The target was a Nif11 domain-containing protein from Cyanobacteriota.

Target sequence: MLELKSRQLDQSEEETATEASEADLQQRVEELQRADRSLYNLMGMEVWAIAKTMDDIYPGFWHQFMENRRIACKQFMQEKRQAHRSQD

Starting minibinder sequence: SPAGLRRLTPEQRERAIRAYRLLIEKLQAFLRFVERNVDDEEKRRAMRRILELHIEYARAAIELLRAPEPDEEVLRRADDLLARIREAIERAR

Folding the sequences together gives this model.
């Protein structure tokens, strides 16, 4: 995930087999350290790349996943509102 | 290099560990969705495999970040996981 972003920054040339090194992990960690954005934003990009991969395999994955999240969030907010009224 | 990993401050290491833990939580949510909602058995199996490999890679990254010195066995495992992720994606497409 961060690897996918790191590969793009690594000039993605020649020897495609070089993903296995300690240098690769170090580079990913350094990317996190140098980013002006929070680690949350970098992890979000990684999640997005995986979600795109899932959507390539099963078209509609992202839409269905986000719809289920929206429904779950709506139910949670309704339950929280109900709990507040019960306390009143 | 080993020297580079040793230069991370405890705060930098903990922040990175926290980031990988959040990634694992999101991948587990994707996995639960796949198991419950993807009706195509072949696609479900492929998506499960890819997500499981990504989770294992994130766990290996955490192991490396926690170790005072880079563990060569964990590095080899991480490398193997990346190759297996690529292969699993190619097979699924």
């Amino acid at each position: 995930m961060l690897e996918l972003k790191s590969r793009q920054l690594d000039q993605s040339e020649e020897e495609t087999a070089t993903e296995a090194s300690e240098a690769d992990l170090q580079q990913r960690v350094e990317e996190l350290q140098r980013a002006d954005r929070s680690l949350y934003n970098l992890m979000g990009m990684e999640v997005w790349a995986i979600a795109k991969t899932m959507d390539d395999i099963y078209p509609g994955f992202w839409h269905q996943f986000m719809e289920n999240r929206r429904i779950a969030c709506k139910q949670f907010m309704q339950e929280k509102r109900q709990a507040h009224r019960s306390q009143d | 290099s080993p020297a580079g990993l040793r230069r991370l401050t405890p705060e930098q290491r903990e922040r990175a560990i926290r980031a990988y833990r959040l990634l694992i939580e999101k991948l587990q949510a994707f996995l639960r969705f796949v198991e419950r909602n993807v009706d195509d058995e072949e696609k479900r199996r492929a998506m499960r495999r890819i997500l499981e490999l990504h989770i294992e890679y994130a766990r290996a990254a955490i192991e490396l970040l926690r170790a005072p010195e880079p563990d060569e066995e964990v590095l080899r495992r991480a490398d193997d996981l990346l190759a297996r992720i690529r292969e699993a994606i190619e097979r699924a497409r």

All structures and binding effects described here were computed, not measured.

The first candidate carried L51I, and its predicted binding was weaker than that of the starting design, which remained the parent. L51, in binder helix 3, had rested against target M54, whereas the mutant could not be placed reliably on the target. Isoleucine is similarly hydrophobic but branches closer to the backbone, so side-chain shape may have mattered here.

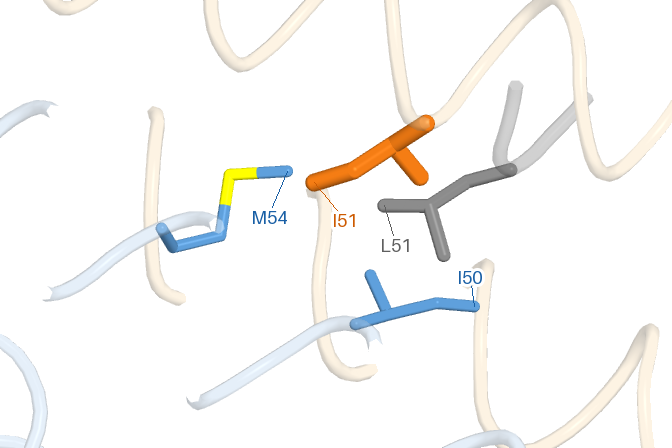
L51I beside target I50 and M54, with the old side chain in gray, the new one in orange and target residues in blue. Dashes in these pictures mark polar contacts in a single prediction; some don't hold up in repeat predictions, and the text doesn't count them.

L82G, in binder helix 4, also weakened predicted binding. L82 had made no consistent contact with the target, yet the complex became uncertain without it. The effect was probably indirect, since glycine removes hydrophobic bulk and tends to destabilize helices.

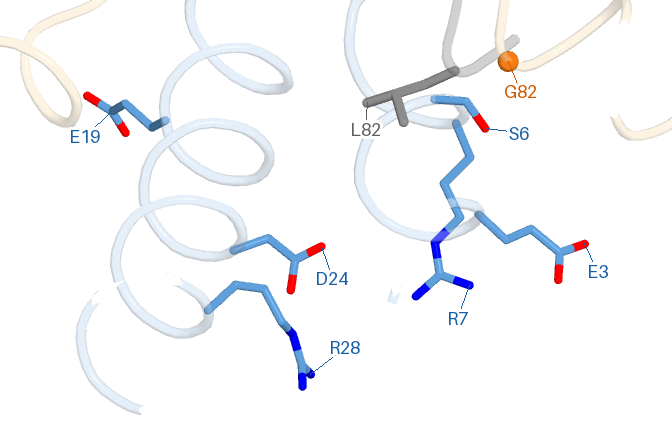
L82G, shown with target residues including E19, D24 and R28.

With L5M, in binder helix 1, predicted binding was again weaker. The leucine had no stable partner on the target, and the methionine variant yielded no dependable binding geometry, so the contacts did not explain the result.

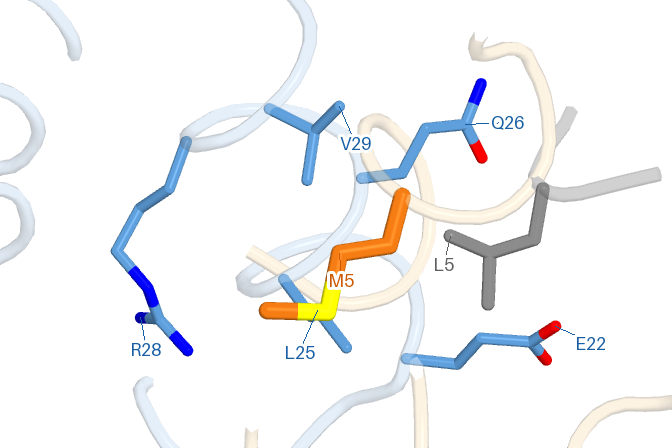
L5M, shown with target E22, L25, Q26, R28 and V29.

The helix 3 mutation M47I was predicted to bind more weakly than the parent. Binder M47 had nestled among target M54, I57, Y58 and F61, and no convincing arrangement emerged for its replacement. A long, flexible methionine may have followed this hydrophobic surface in a way that the shorter, branched isoleucine could not.

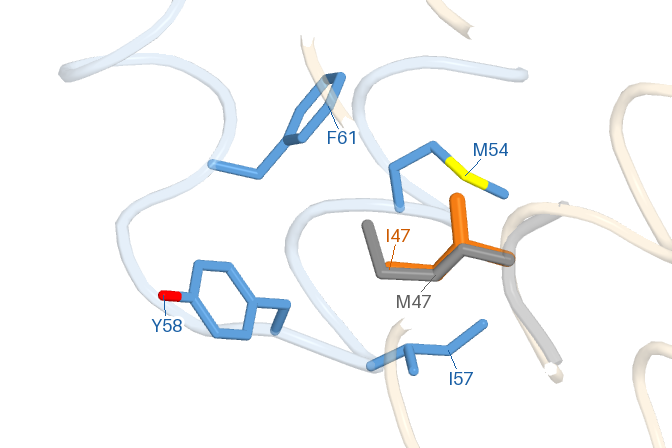
M47I among target M54, I57, Y58 and F61.

N37Q, in binder helix 2, left predicted binding essentially unchanged and was not retained. The asparagine had grazed target Y58 and N68, while the glutamine grazed only Y58. Elsewhere, the salt bridge from binder R93 to target D56 disappeared, which suggested that this charge pair was not essential in that parent.

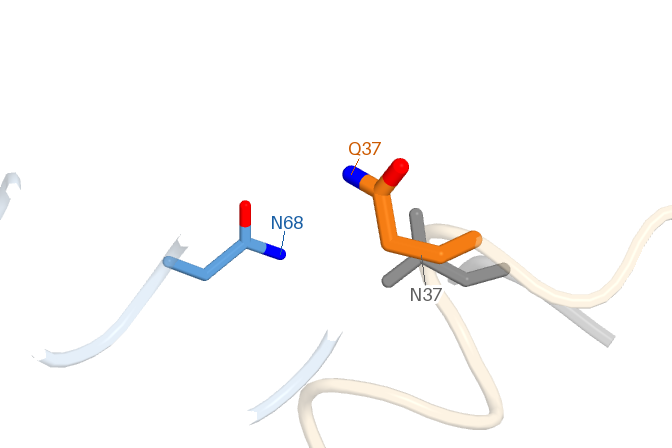
N37Q near target N68.

Predicted binding weakened with F33K, in helix 2. Binder F33 had lain against target F61, Q64, F65 and N68, but the lysine variant had no well-defined position on the target. A long, charged side chain was plausibly a poor match for this partly aromatic patch.

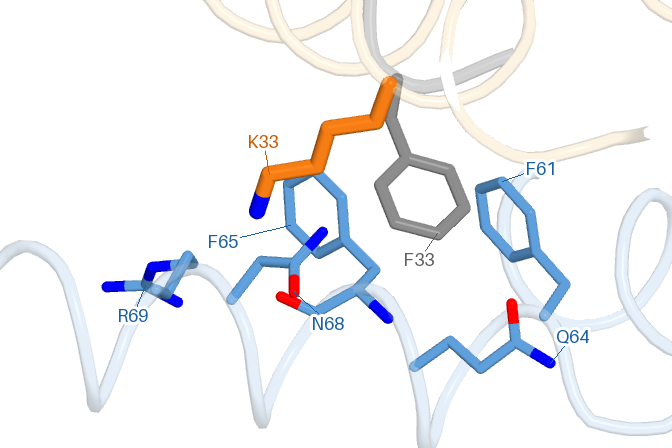
F33K with target F61, Q64, F65, N68 and R69.

The next candidate, L23H in helix 2, showed weaker predicted binding. Binder L23 had only brushed target M43, E46 and V47, and the mutant complex was too uncertain to interpret. The more polar histidine may have disturbed either this margin of the interface or the binder's own packing.

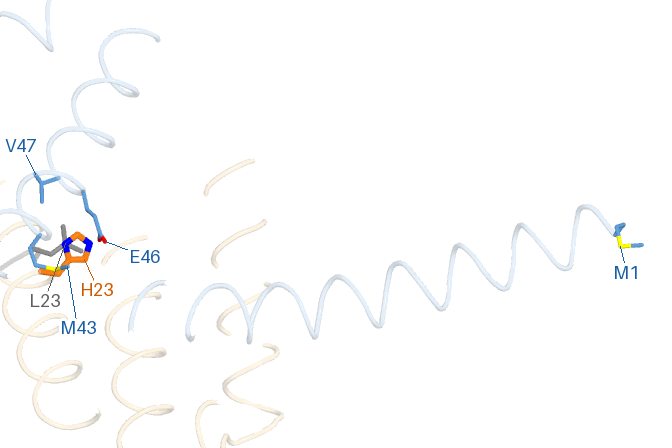
L23H with target M1, M43, E46 and V47.

For L75M, in helix 4, the prediction was weaker binding. Binder L75 had leaned on target E22, whereas the methionine variant could not be positioned with confidence. Both side chains are hydrophobic, and the original contact offered no clear reason for the difference.

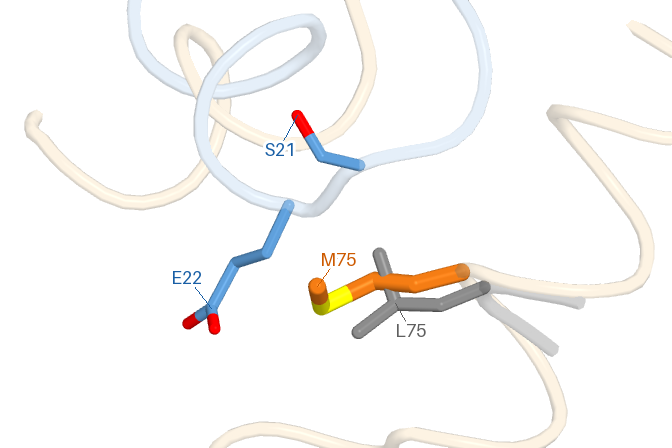
L75M near target S21 and E22.

F30W, in helix 2, made little difference to predicted binding, so the starting design stayed the parent. Like phenylalanine, tryptophan sat against target V47, I50, A51, F61, W62 and F65. The binder shifted, however, bringing its R15 against target D36. Binder L8 and Q12 left target V29 and Q33, respectively, and binder K43 lost its hydrogen bond to the backbone of target I57. The pocket apparently accepted a larger ring without net benefit.

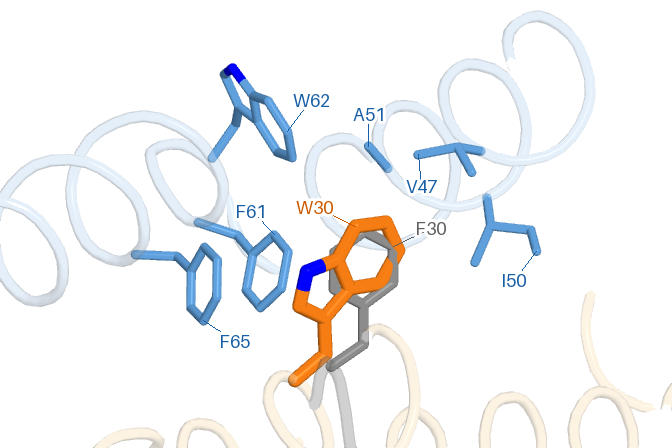
F30W among target V47, I50, A51, F61, W62 and F65.

F33T, in helix 2, made predicted binding much stronger, and this candidate became the parent. Threonine preserved the packing against target F61, Q64 and F65, and formed a hydrogen bond to target N68 where phenylalanine had simply packed. As the binder repositioned, its N37 packed against and hydrogen-bonded to target Q64, and the N37 backbone formed a hydrogen bond to target Y58. Binder Q12 lost contact with target Q33. Unlike the longer lysine, a small polar residue may have let this part of the helix settle into a better fit.

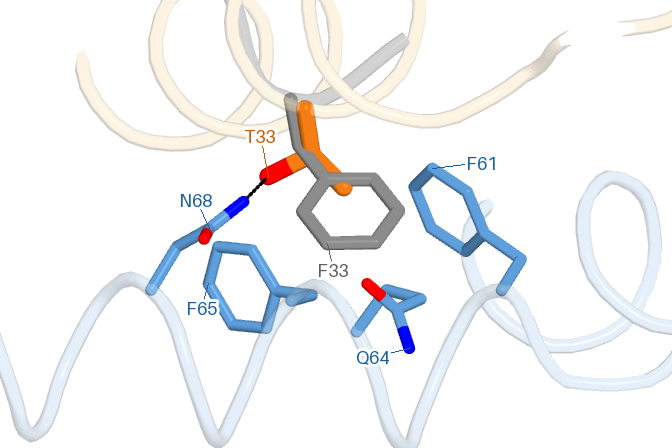
F33T with target F61, Q64, F65 and N68.

Adding A16L to helix 2 of the new parent gave much weaker predicted binding. Binder A16 had lightly touched target L39, whereas leucine engaged target L32 in a shifted complex. Binder L5 and Y20 now met target L25, and binder Y57 hydrogen-bonded to target D24, but the bond between binder T33 and target N68 was lost. The extra bulk seemed to create contacts at the expense of a more favorable arrangement.

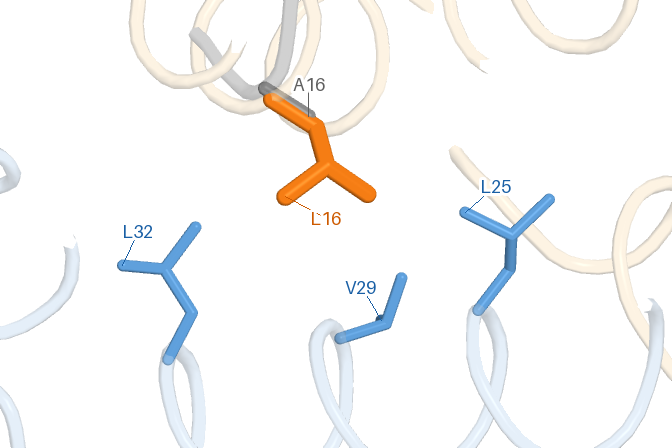
A16L with target L25, V29 and L32.

Predicted binding was also far weaker with A29I, in helix 2. In the parent, binder A29 made only glancing contact with target F65, and with isoleucine no trustworthy complex was obtained. There may have been too little room for a branched side chain, or alanine's strong preference for helices may have been important.

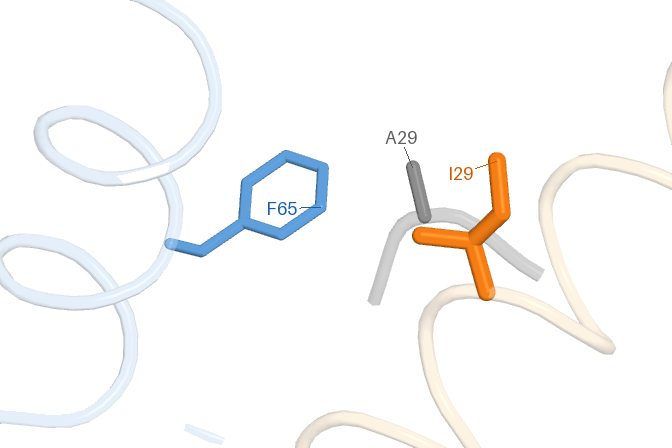
A29I beside target F65.

The candidate carrying F30Y, in helix 2, was predicted to bind much more weakly. Binder F30 had occupied the pocket lined by target V47, I50, A51, F61, W62 and F65, while the tyrosine variant's placement was unresolved. Because tryptophan had been tolerated, albeit in the earlier parent, the cost of burying a hydroxyl group was a likelier explanation than size alone.

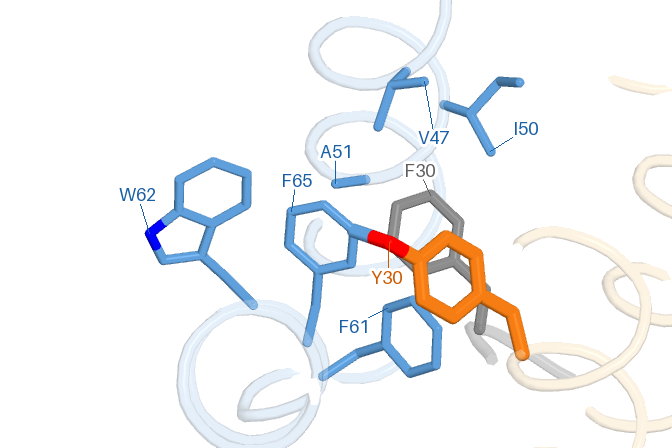
F30Y among target V47, I50, A51, F61, W62 and F65.

K43E, a charge reversal in helix 3, greatly weakened predicted binding. Binder K43 had packed against target I57 and hydrogen-bonded to its backbone, and the mutant had no reliable binding mode. A charged glutamate side chain cannot donate such a bond, and it may also have been repelled by target D56, next to I57.

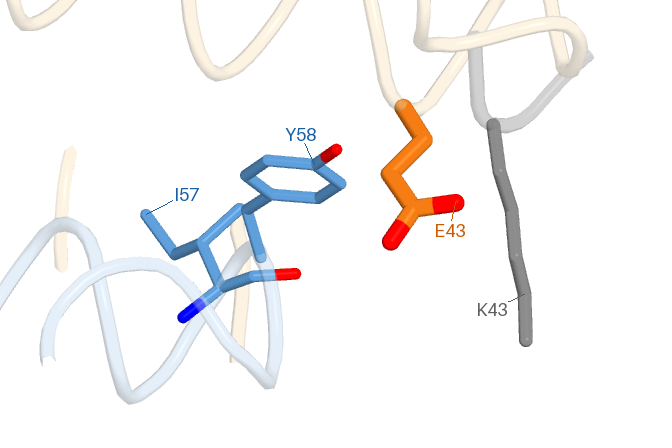
K43E near target I57 and Y58.

With K26I, in helix 2, predicted binding became stronger, and the mutation was carried forward alongside F33T. Both lysine and isoleucine packed against target V47. The binder shifted, losing the contacts of its A19 with target M43 and its F30 with target V47. The gain may therefore have come from better-matched chemistry, with a hydrophobic side chain replacing a charged one beside the valine.

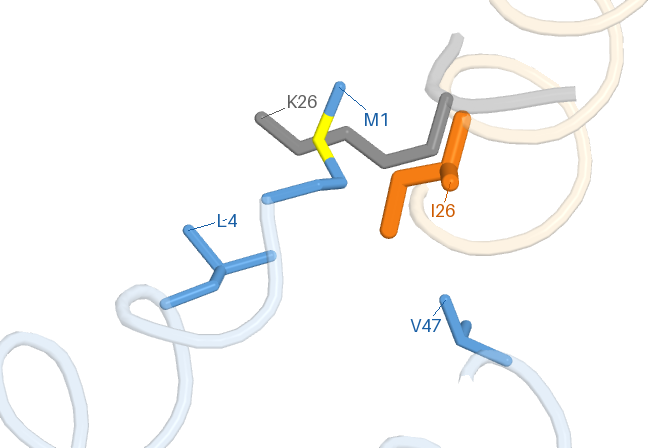
K26I with target M1, L4 and V47.

T33L, in helix 2, led to much weaker predicted binding than that of this doubly mutated parent. Leucine touched target F61, F65 and N68 but lacked threonine's hydrogen bond to N68 and its contact with target Q64. In the altered complex, binder N37 lost its hydrogen bond to target Q64, binder F30 left target W62, and binder R15 no longer packed against target D36. Together with the phenylalanine and lysine results, this suggested that position 33 favored a compact hydrogen-bonding residue.

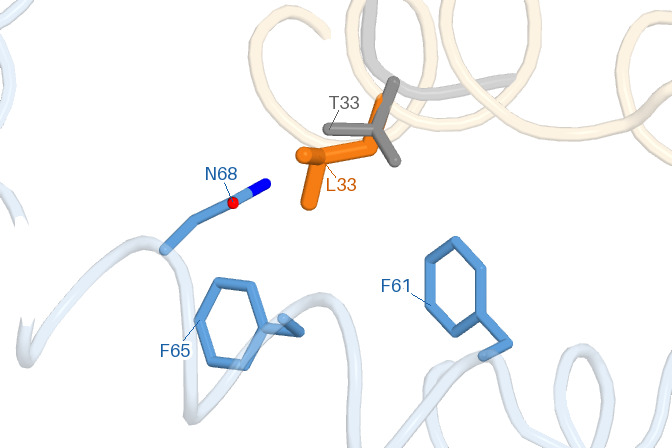
T33L with target F61, F65 and N68.

Predicted binding was about the same with R15H, in helix 2, and the parent was kept. Binder R15 had packed against target D36 and formed a salt bridge with it. Histidine maintained the packing and supplied a hydrogen bond as the binder shifted, so a polar contact appeared able to stand in for the charge pair.

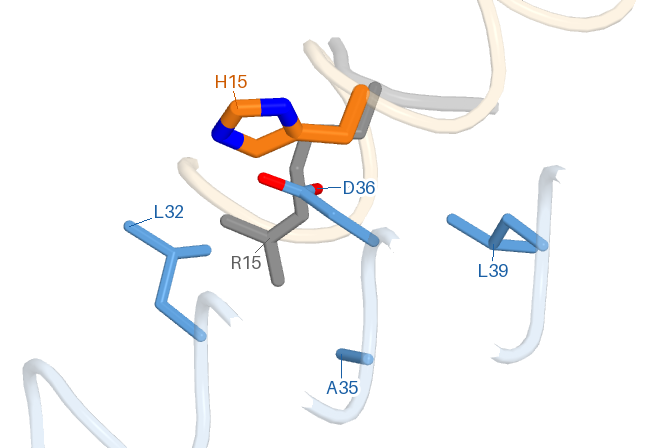
R15H with target L32, A35, D36 and L39.

The best design overall thus combined K26I and F33T. Its interface was modelled with confidence, and its predicted binding was much stronger than that of the starting design.

Final minibinder sequence: SPAGLRRLTPEQRERAIRAYRLLIEILQAFLRTVERNVDDEEKRRAMRRILELHIEYARAAIELLRAPEPDEEVLRRADDLLARIREAIERAR

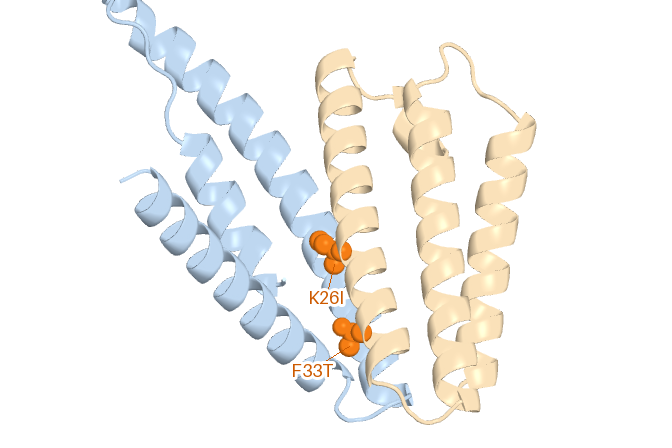
The whole final complex, with the target in pale blue, the binder in pale orange and the side chains that differ from the start as orange spheres.

Taken together, the predictions favored a binder that covered the target's hydrophobic helical surface with helices 2 and 3. At the center, binder position 30 called for an aromatic ring without a hydroxyl, set against target I50, A51, F61, W62 and F65. Around it, the preferred binder residues were isoleucine at 26 against target V47, flexible methionine at 47 against target M54, I57, Y58 and F61, and leucine at 51 against target M54. Polar contacts completed the fit: small binder T33 bonded to target N68, binder N37 to target Y58, Q64 and N68, and binder K43 to the backbone of target I57. Either arginine or histidine served at binder position 15, opposite target D36.

The predictions disfavored larger replacements for binder A16 and A29, bulky or charged residues at 33, histidine at 23 and a negative charge at 43. They also favored keeping the binder's leucines at 5, 75 and 82, even though these lay outside the final interface. Added hydrophobicity helped where it replaced a charge beside a nonpolar target residue, but not where it displaced a well-placed hydrogen bond.